Client: What chemical problem does this site on a gammaproteobacterial LemA family protein pose?

Consultant: It is a mostly helical surface mixing greasy side chains with polar and positively charged ones, so a binder must cover the first kind without stranding the second. The structures and outcomes we discuss are a model's predictions, unverified by measurement.

Client: The target sequence is VTAAWSEVQNQYQRRADLVPNLVNVVKGYAKHEEQVLTEVTQARANVAGLKVDKEVLEDPALIEKYQQAQSQLTGALSRLIAV

The starting nanobody is QVQLQESGGGLVQAGGSLRLSCAASGRTDSIFVVGWFRQAPGKEREFVAAITWRGDGSYDADSVKGRFAISRDNAKNTVYLQMNSLKPEDTAVYYCAALGRRLSSSDLDLFQYWGQGTQVTVSS

The predicted pose of the binder on its target:
Amino acid sequence: VTAAWSEVQNQYQRRADLVPNLVNVVKGYAKHEEQVLTEVTQARANVAGLKVDKEVLEDPALIEKYQQAQSQLTGALSRLIAV
Amino acid sequence: QVQLQESGGGLVQAGGSLRLSCAASGRTDSIFVVGWFRQAPGKEREFVAAITWRGDGSYDADSVKGRFAISRDNAKNTVYLQMNSLKPEDTAVYYCAALGRRLSSSDLDLFQYWGQGTQVTVSS
Repeated sequence: VTAAWSEVQNQYQRRADLVPNLVNVVKGYAKHEEQVLTEVTQARANVAGLKVDKEVLEDPALIEKYQQAQSQLTGALSRLIAV
Repeated sequence: QVQLQESGGGLVQAGGSLRLSCAASGRTDSIFVVGWFRQAPGKEREFVAAITWRGDGSYDADSVKGRFAISRDNAKNTVYLQMNSLKPEDTAVYYCAALGRRLSSSDLDLFQYWGQGTQVTVSS
């Protein structure tokens, strides 16, 4: 287990933890974008549902699933920001 | 390419008020949301409040709701945090942060731009 594993876990967790606050900030602004707000909320829930620990970072298949969930969250956030 | 500068911190008695300012400069047309965060000694940084750059949406964390108010002055590129009814547990370094309109897959921090922080100390 290395500093890279801890750094990756902290970065992913920090971003996901802030998503609900961001959704609350933009709800009035993005009221006509309910599908995008739902997409962001679901993508964050998918990330939160994955256990992130040493075993995830040591198993290539679990790492790939986690990275795919984080990529989907990035896409959803980018669509929200573009509104 | 966006610079943020906090001001207005200081020492205040419990029950008192302070107003923090966050002045933005540089490519301010790229800002989507500005937020305030705080970090007390030995604790993780926590969200306090945020406002859309246009000023049409805002949200306060439950721990400060009804006591703190975030606002923005379009003419001055400045975001304010009005802190009322201050408690000793509000003691922390307060940071201003901005979320830009561009987010890449390599940006794992949601807020990309951060100020240096301003100390707020609430005495009992």

Consultant: Numbering is sequential along each chain, with no antibody scheme. Every change is to the binder, and each variant is compared with the template, the best design so far.

Client: Does Phe32Leu/Gly57Thr weaken binding?

Consultant: Yes, greatly, by prediction, and no reliable complex emerges. In the template, Phe32 of CDR1 rests against target Val26, Tyr29 and Ile81, while Gly57 of CDR2 grazes target Val25. Leucine may underfill that patch, or threonine may crowd the loop.

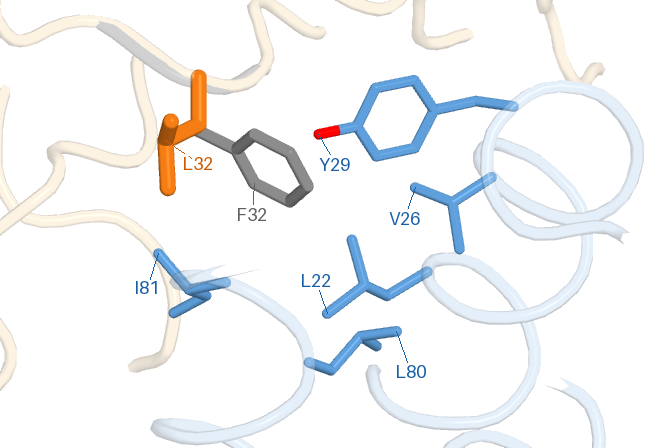
Phe32Leu laid onto the template's pose near target Val26, Tyr29 and Ile81, with the old side chain gray, the new one orange and target residues blue. Only one of the repeated predictions is pictured each time, with dashes for its possible hydrogen bonds; the discussion ignores those that don't recur across predictions.

Client: Is binding enhanced by Thr52Pro/Asp109Glu?

Consultant: Yes, predicted binding improves, and this becomes the template. In CDR2, Thr52 only brushes target Val25 and Val26, whereas nonpolar proline settles against Val25. In CDR3, the longer Glu109 just reaches target Gln11 and Arg15, where aspartate has no steady partner. Either could outweigh binder Arg54 and Asp56 losing their packing on target Tyr29.

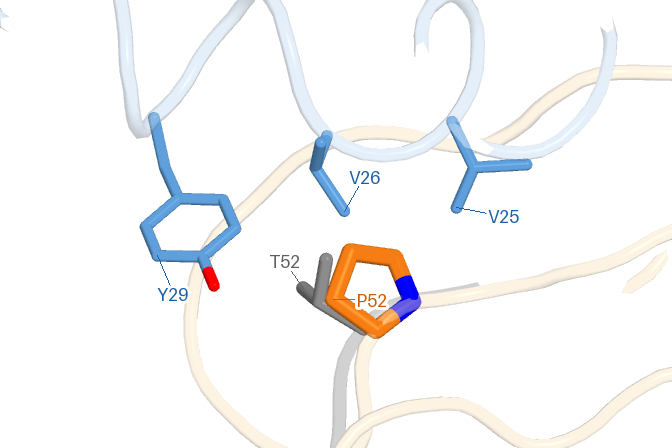
Thr52Pro beside target Val25, Val26 and Tyr29.

Client: Compared with the template, does Leu99Ile/Ser105Asp improve binding?

Consultant: Yes, it improves in the model, and both CDR3 changes carry forward. Ile99 keeps leucine's contact with target Leu22 but loses Ile81. Ser105 merely skims target Tyr12 and Thr74, while Asp105 hydrogen-bonds to Ser71 and Thr74 and makes a backbone-mediated bond with Tyr12. Carboxylates pair well with hydroxyls, which may explain the gain.

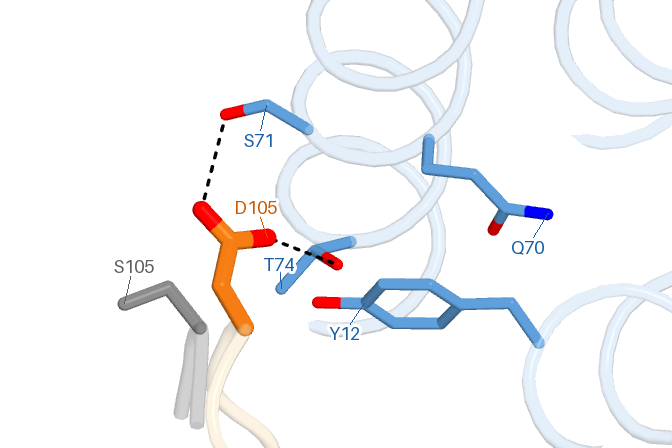
Ser105Asp beside target Tyr12, Ser71 and Thr74.

Client: Rate Pro52Ile/Leu103Phe: helps, hurts or neutral?

Consultant: It is predicted to hurt badly. Yet Ile52 extends from target Val25 to Val26 and Tyr29, and Phe103 in CDR3 adds target Arg15, Thr74 and Ile81 to leucine's Leu77 contact, keeping a backbone hydrogen bond to Ser78. These contacts don't explain the decline.

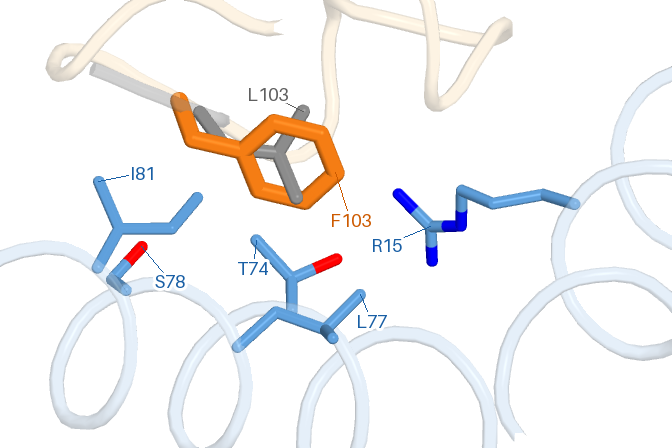
Leu103Phe among target Arg15, Thr74, Leu77, Ser78 and Ile81.

Client: Which binds more strongly, Pro52Ile/Gly100Ser/Leu103Phe or the template?

Consultant: The variant is predicted to be stronger and becomes the template. Only Gly100Ser separates it from the previous variant, so serine makes the difference in this combination. Like glycine, it hardly touches target Ile81, so it may act by shaping CDR3.

Ile52 again covers target Val25, Val26 and Tyr29, while Phe103 now lies against target Leu77, Ser78 and Ile81. Binder Arg101 and the backbone of Asp56 gain hydrogen bonds to target Tyr29, although Asp105 loses its bonds to target Tyr12 and Ser71.

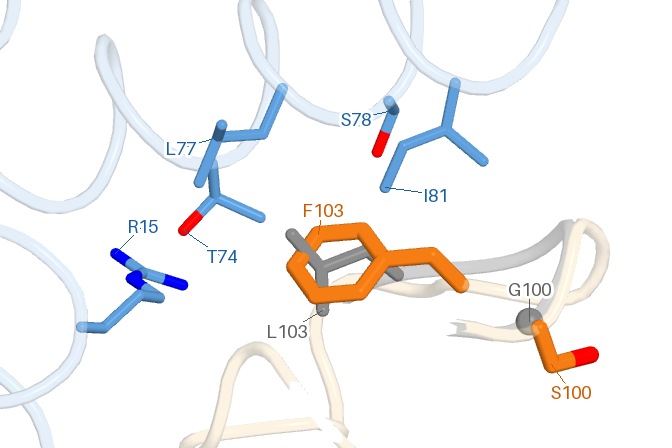
Leu103Phe and Gly100Ser near target Leu77, Ser78 and Ile81.

Client: Does Arg101Ser/Phe103Ser make a weaker binder?

Consultant: Yes, far weaker in the prediction, with no dependable pose. The template's Arg101 hydrogen-bonds to target Tyr29 and the backbone of Ile81 and Val83. Serine is probably too short to bridge those, and too small and polar to replace Phe103 against target Leu77 and Ile81.

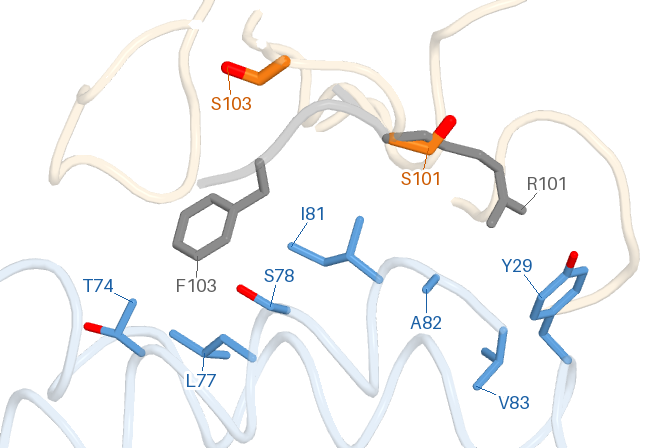
Arg101Ser and Phe103Ser laid onto the template's pose near target Tyr29, Leu77, Ile81 and Val83.

Client: Does Gly55Ser/Leu108Gly enhance binding?

Consultant: No, predicted binding falls sharply, and the binder's placement is uncertain. Leu108 of CDR3 nestles against target Val8, Gln11 and Tyr12, and glycine has no side chain to fill that space. Gly55 only grazes target Tyr29, but serine could also disturb CDR2.

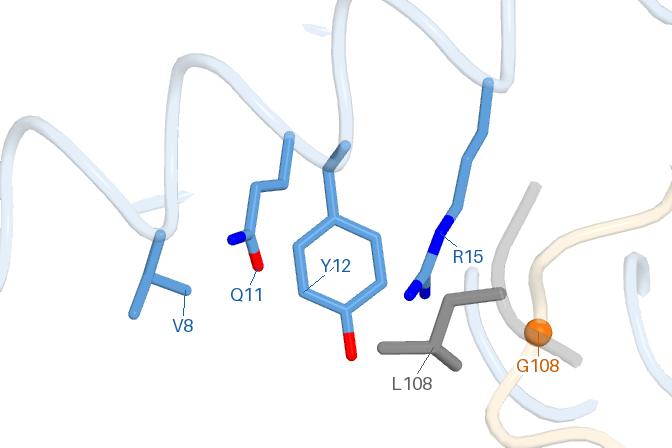
Leu108Gly beside target Val8, Gln11 and Tyr12.

Client: Is Ile52Tyr/Gly55Thr an improvement on the template?

Consultant: No, the model shows a steep decline and no convincing complex. Tyrosine may be too bulky for isoleucine's place against target Val25, Val26 and Tyr29. Alternatively, the loop may need Gly55's flexibility beside Tyr29.

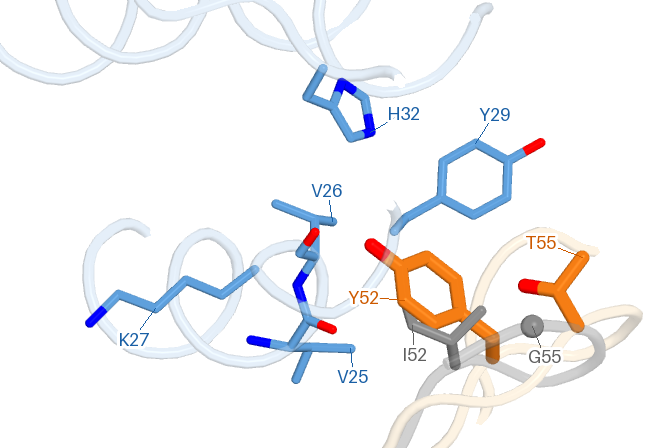
Ile52Tyr and Gly55Thr near target Val25, Val26 and Tyr29.

Client: How would you rate Asp56Leu/Asp105Trp/Phe111Arg?

Consultant: It hurts severely, by prediction, leaving no trustworthy pose. In the template, Asp56 bonds backbone to backbone with target Tyr29, Asp105 brushes target Thr74, and Phe111 of CDR3 covers target Leu18. Putting a charge against that leucine looks unfavorable, but any of the three could be responsible.

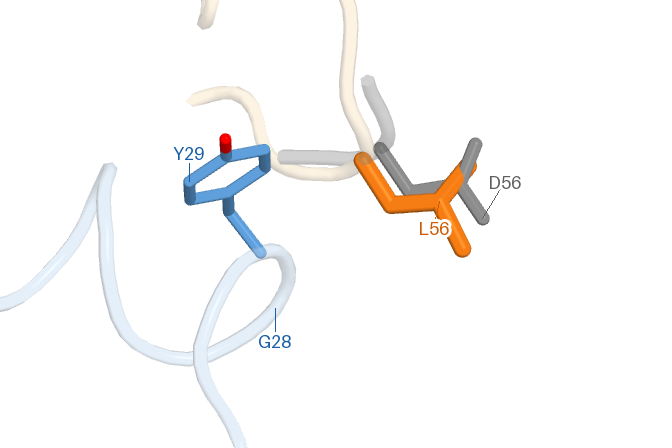
Asp56Leu laid onto the template's pose beside target Gly28 and Tyr29.

Client: Rank Ile52Thr/Arg101Met against the template.

Consultant: The template is predicted to bind much more strongly. Thr52 only skims target Val25 and Val26, giving up isoleucine's packing. Met101 leans on target Ile81 but cannot donate arginine's hydrogen bonds. The pose shifts, and the salt bridge from framework Glu44 to target Lys54 disappears.

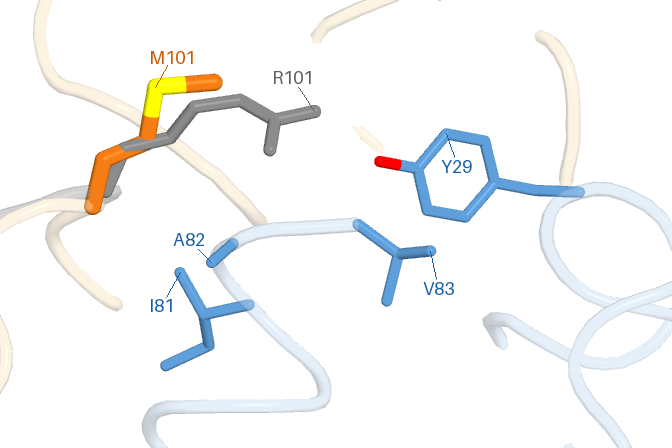
Arg101Met beside target Tyr29, Ile81 and Val83.

Client: Does Arg54Asp/Tyr59Leu weaken binding?

Consultant: Yes, a large loss is predicted, with no settled pose. Tyr59 of CDR2 spreads across target Asn21, Asn24 and Val25, a partly polar surface that plausibly suits it better than leucine. Arg54 scarcely meets target Tyr29, though reversing its charge may matter too.

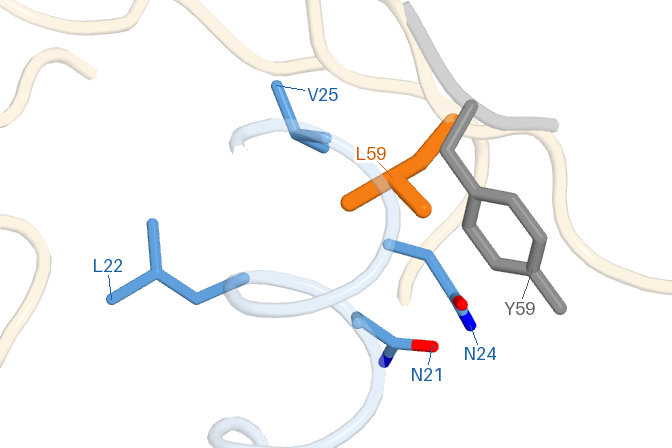
Tyr59Leu laid onto the template's pose near target Asn21, Asn24 and Val25.

Client: Is binding enhanced by Asp56Ala/Arg102Ser?

Consultant: Yes, it is predicted to be, and this is the new template. Ala56 keeps the backbone hydrogen bond with target Tyr29, and neither residue at 102 in CDR3 has a steady partner. The contacts offer no explanation, though shedding an unpaired charge near the interface might help.

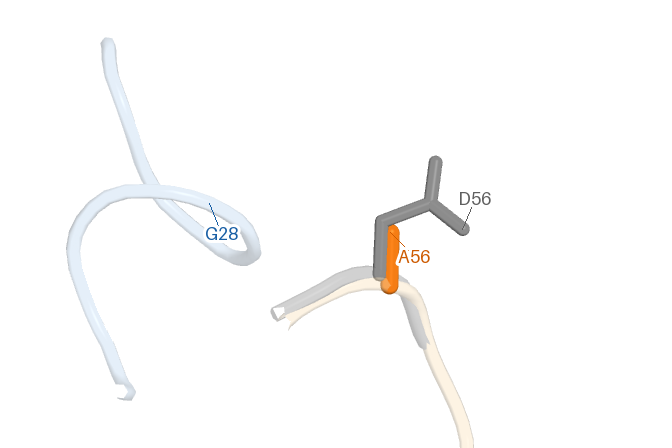
Asp56Ala beside target Gly28.

Client: Does Gly57Asn/Phe103Leu improve on the template?

Consultant: No, computed binding declines greatly. Where glycine makes only glancing contacts, Asn57 bonds to the backbone of target Lys27 and presses on Tyr29, but binder Phe32 and Ala56 lose their hold on that tyrosine. Leu103 retains target Leu77 and Ile81 and adds a backbone bond to Ser78. Asparagine may be displacing better contacts, though its effect isn't isolated.

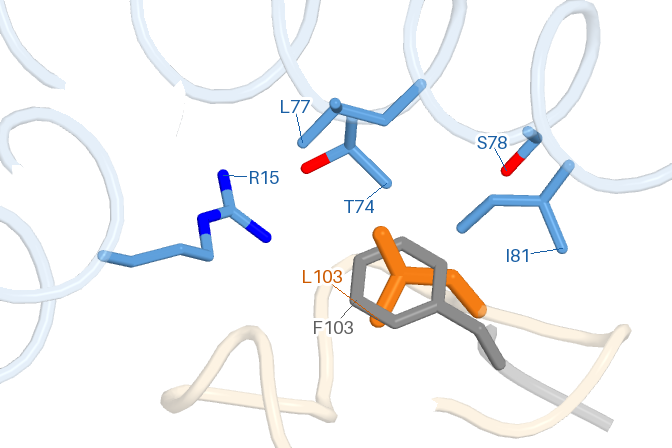
Phe103Leu near target Leu77, Ser78 and Ile81.

Client: Does Phe103Leu/Glu109Asp help or hurt?

Consultant: It is expected to hurt greatly, and no pose is reliable. The template's Glu109 lies against target Gln11 and forms a salt bridge with Arg14, which the shorter aspartate may not reach. Leucine also offers target Leu77 and Ile81 less surface than phenylalanine. Both residues occur in the starting design, so their cost probably depends on the changes made since.

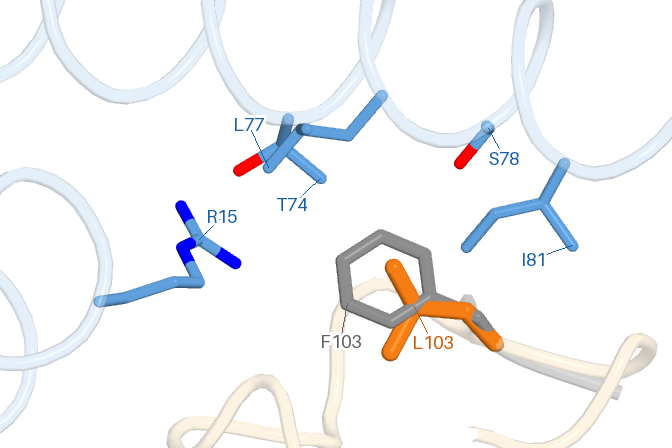
Phe103Leu among target Arg15, Thr74, Leu77 and Ile81.

Client: Which is stronger, Ile99Leu/Leu108Phe or the template?

Consultant: The template, by a wide predicted margin. Leu99 touches target Leu22 and Ile81, as isoleucine now does. Phe108 keeps target Gln11 and Tyr12 but loses Val8, while binder Glu109 slips off target Gln11 and Phe111 off target Leu18. The ring may fit poorly and unsettle its neighbors.

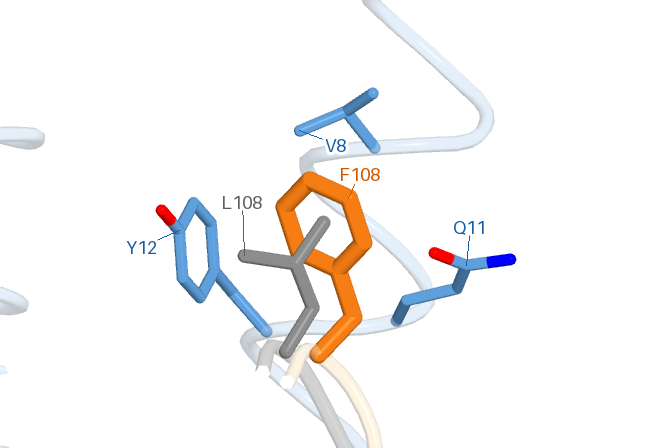
Leu108Phe beside target Val8, Gln11 and Tyr12.

Client: Does Ala56Asp/Ile99Leu make a weaker binder?

Consultant: Yes, it is predicted to be weaker. Both positions keep their contacts, 56 with target Tyr29 and 99 with target Leu22 and Ile81. Elsewhere, binder Glu44 loses target Lys54 and Glu109 comes off target Gln11, while binder Val33 and Ala50 gain target Val25. That suggests a subtle reseating, attributable to neither change alone.

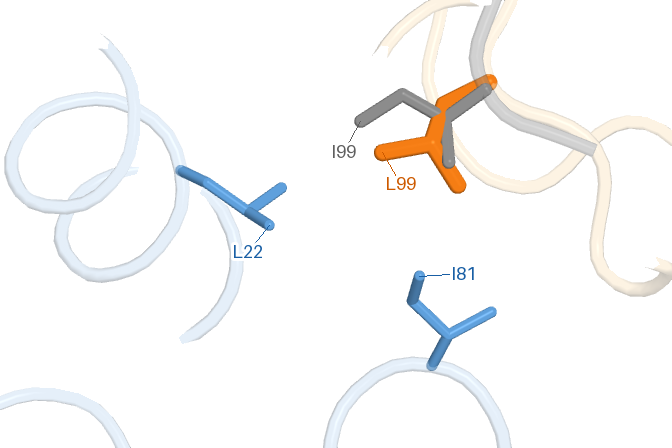
Ile99Leu beside target Leu22 and Ile81.

Client: Is binding enhanced by Ser100Ile/Asp105Ser?

Consultant: No, it is diminished in the model. Position 100 still only grazes target Ile81, so the larger side chain gains no packing. Ser105 skims target Tyr12 as well as aspartate's Thr74. Binder Glu44 again loses target Lys54, but the local contacts say little about why.

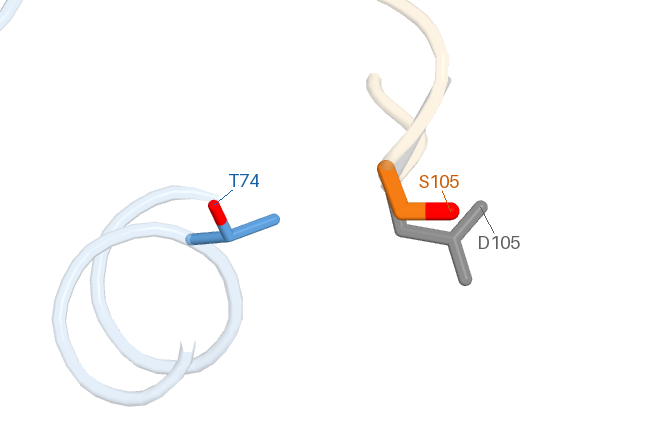
Asp105Ser beside target Thr74.

Client: Compared with the template, does Gly55Met/Glu109His bind better?

Consultant: No, predicted binding drops steeply, with no credible pose. Histidine lacks the negative charge that pairs Glu109 with target Arg14, and methionine adds bulk where Gly55 just meets target Tyr29. Either could be costly.

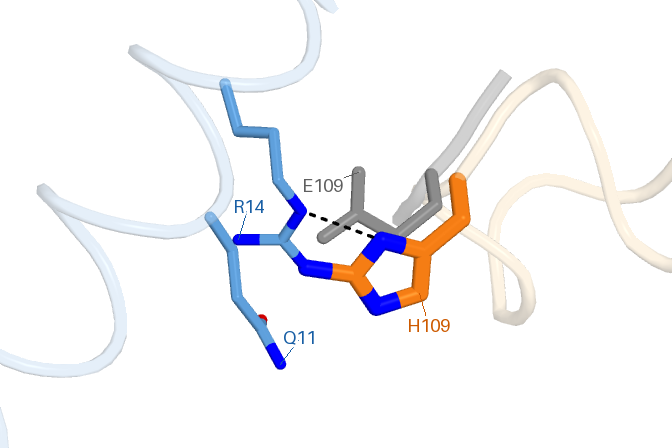
Glu109His beside target Gln11 and Arg14.

Client: Which design is best overall?

Consultant: The one carrying Thr52Ile/Asp56Ala/Leu99Ile/Gly100Ser/Arg102Ser/Leu103Phe/Ser105Asp/Asp109Glu. It is predicted to bind far better than the start, with a confidently modelled interface.

Its sequence is QVQLQESGGGLVQAGGSLRLSCAASGRTDSIFVVGWFRQAPGKEREFVAAIIWRGAGSYDADSVKGRFAISRDNAKNTVYLQMNSLKPEDTAVYYCAAISRSFSDSDLELFQYWGQGTQVTVSS

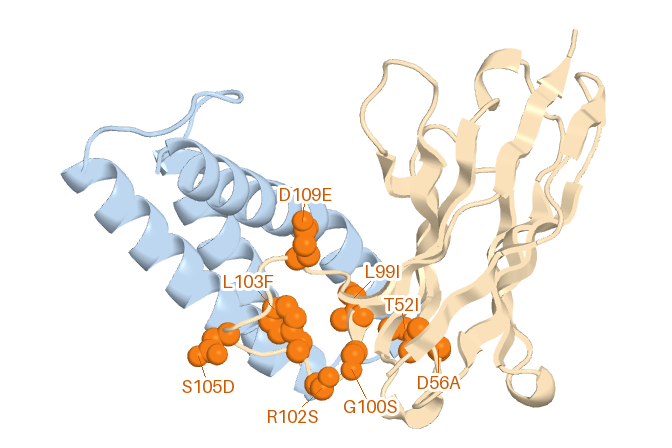
The final complex, with the target pale blue, the binder pale orange and side chains that differ from the start as orange spheres.

Client: What does this target want from a binder?

Consultant: The predictions favor well-fitted hydrophobic cover: binder Phe32 and Ile52 around target Val26 and Tyr29, Ile99 and Phe103 against target Ile81, and Leu108 against target Val8 and Tyr12. Binder Phe37, Phe47, Leu110 and Phe111 shield target Leu18, and Tyr59 covers target Asn21, Asn24 and Val25.

They also favor polar side chains with reach: binder Arg101 to target Tyr29 and the backbone of Ile81 and Val83, Glu109 to target Arg14, and Glu44 to target Lys54. Small residues suit binder positions 56 and 100, with serine preferred at 100 alongside Ile52 and Phe103.

They argue against shrinking the hydrophobic anchors, placing large rings at 52 or 108, shortening or neutralizing Glu109, and replacing Gly55 or Gly57. Those changes all come paired with others, so each warning is an inference.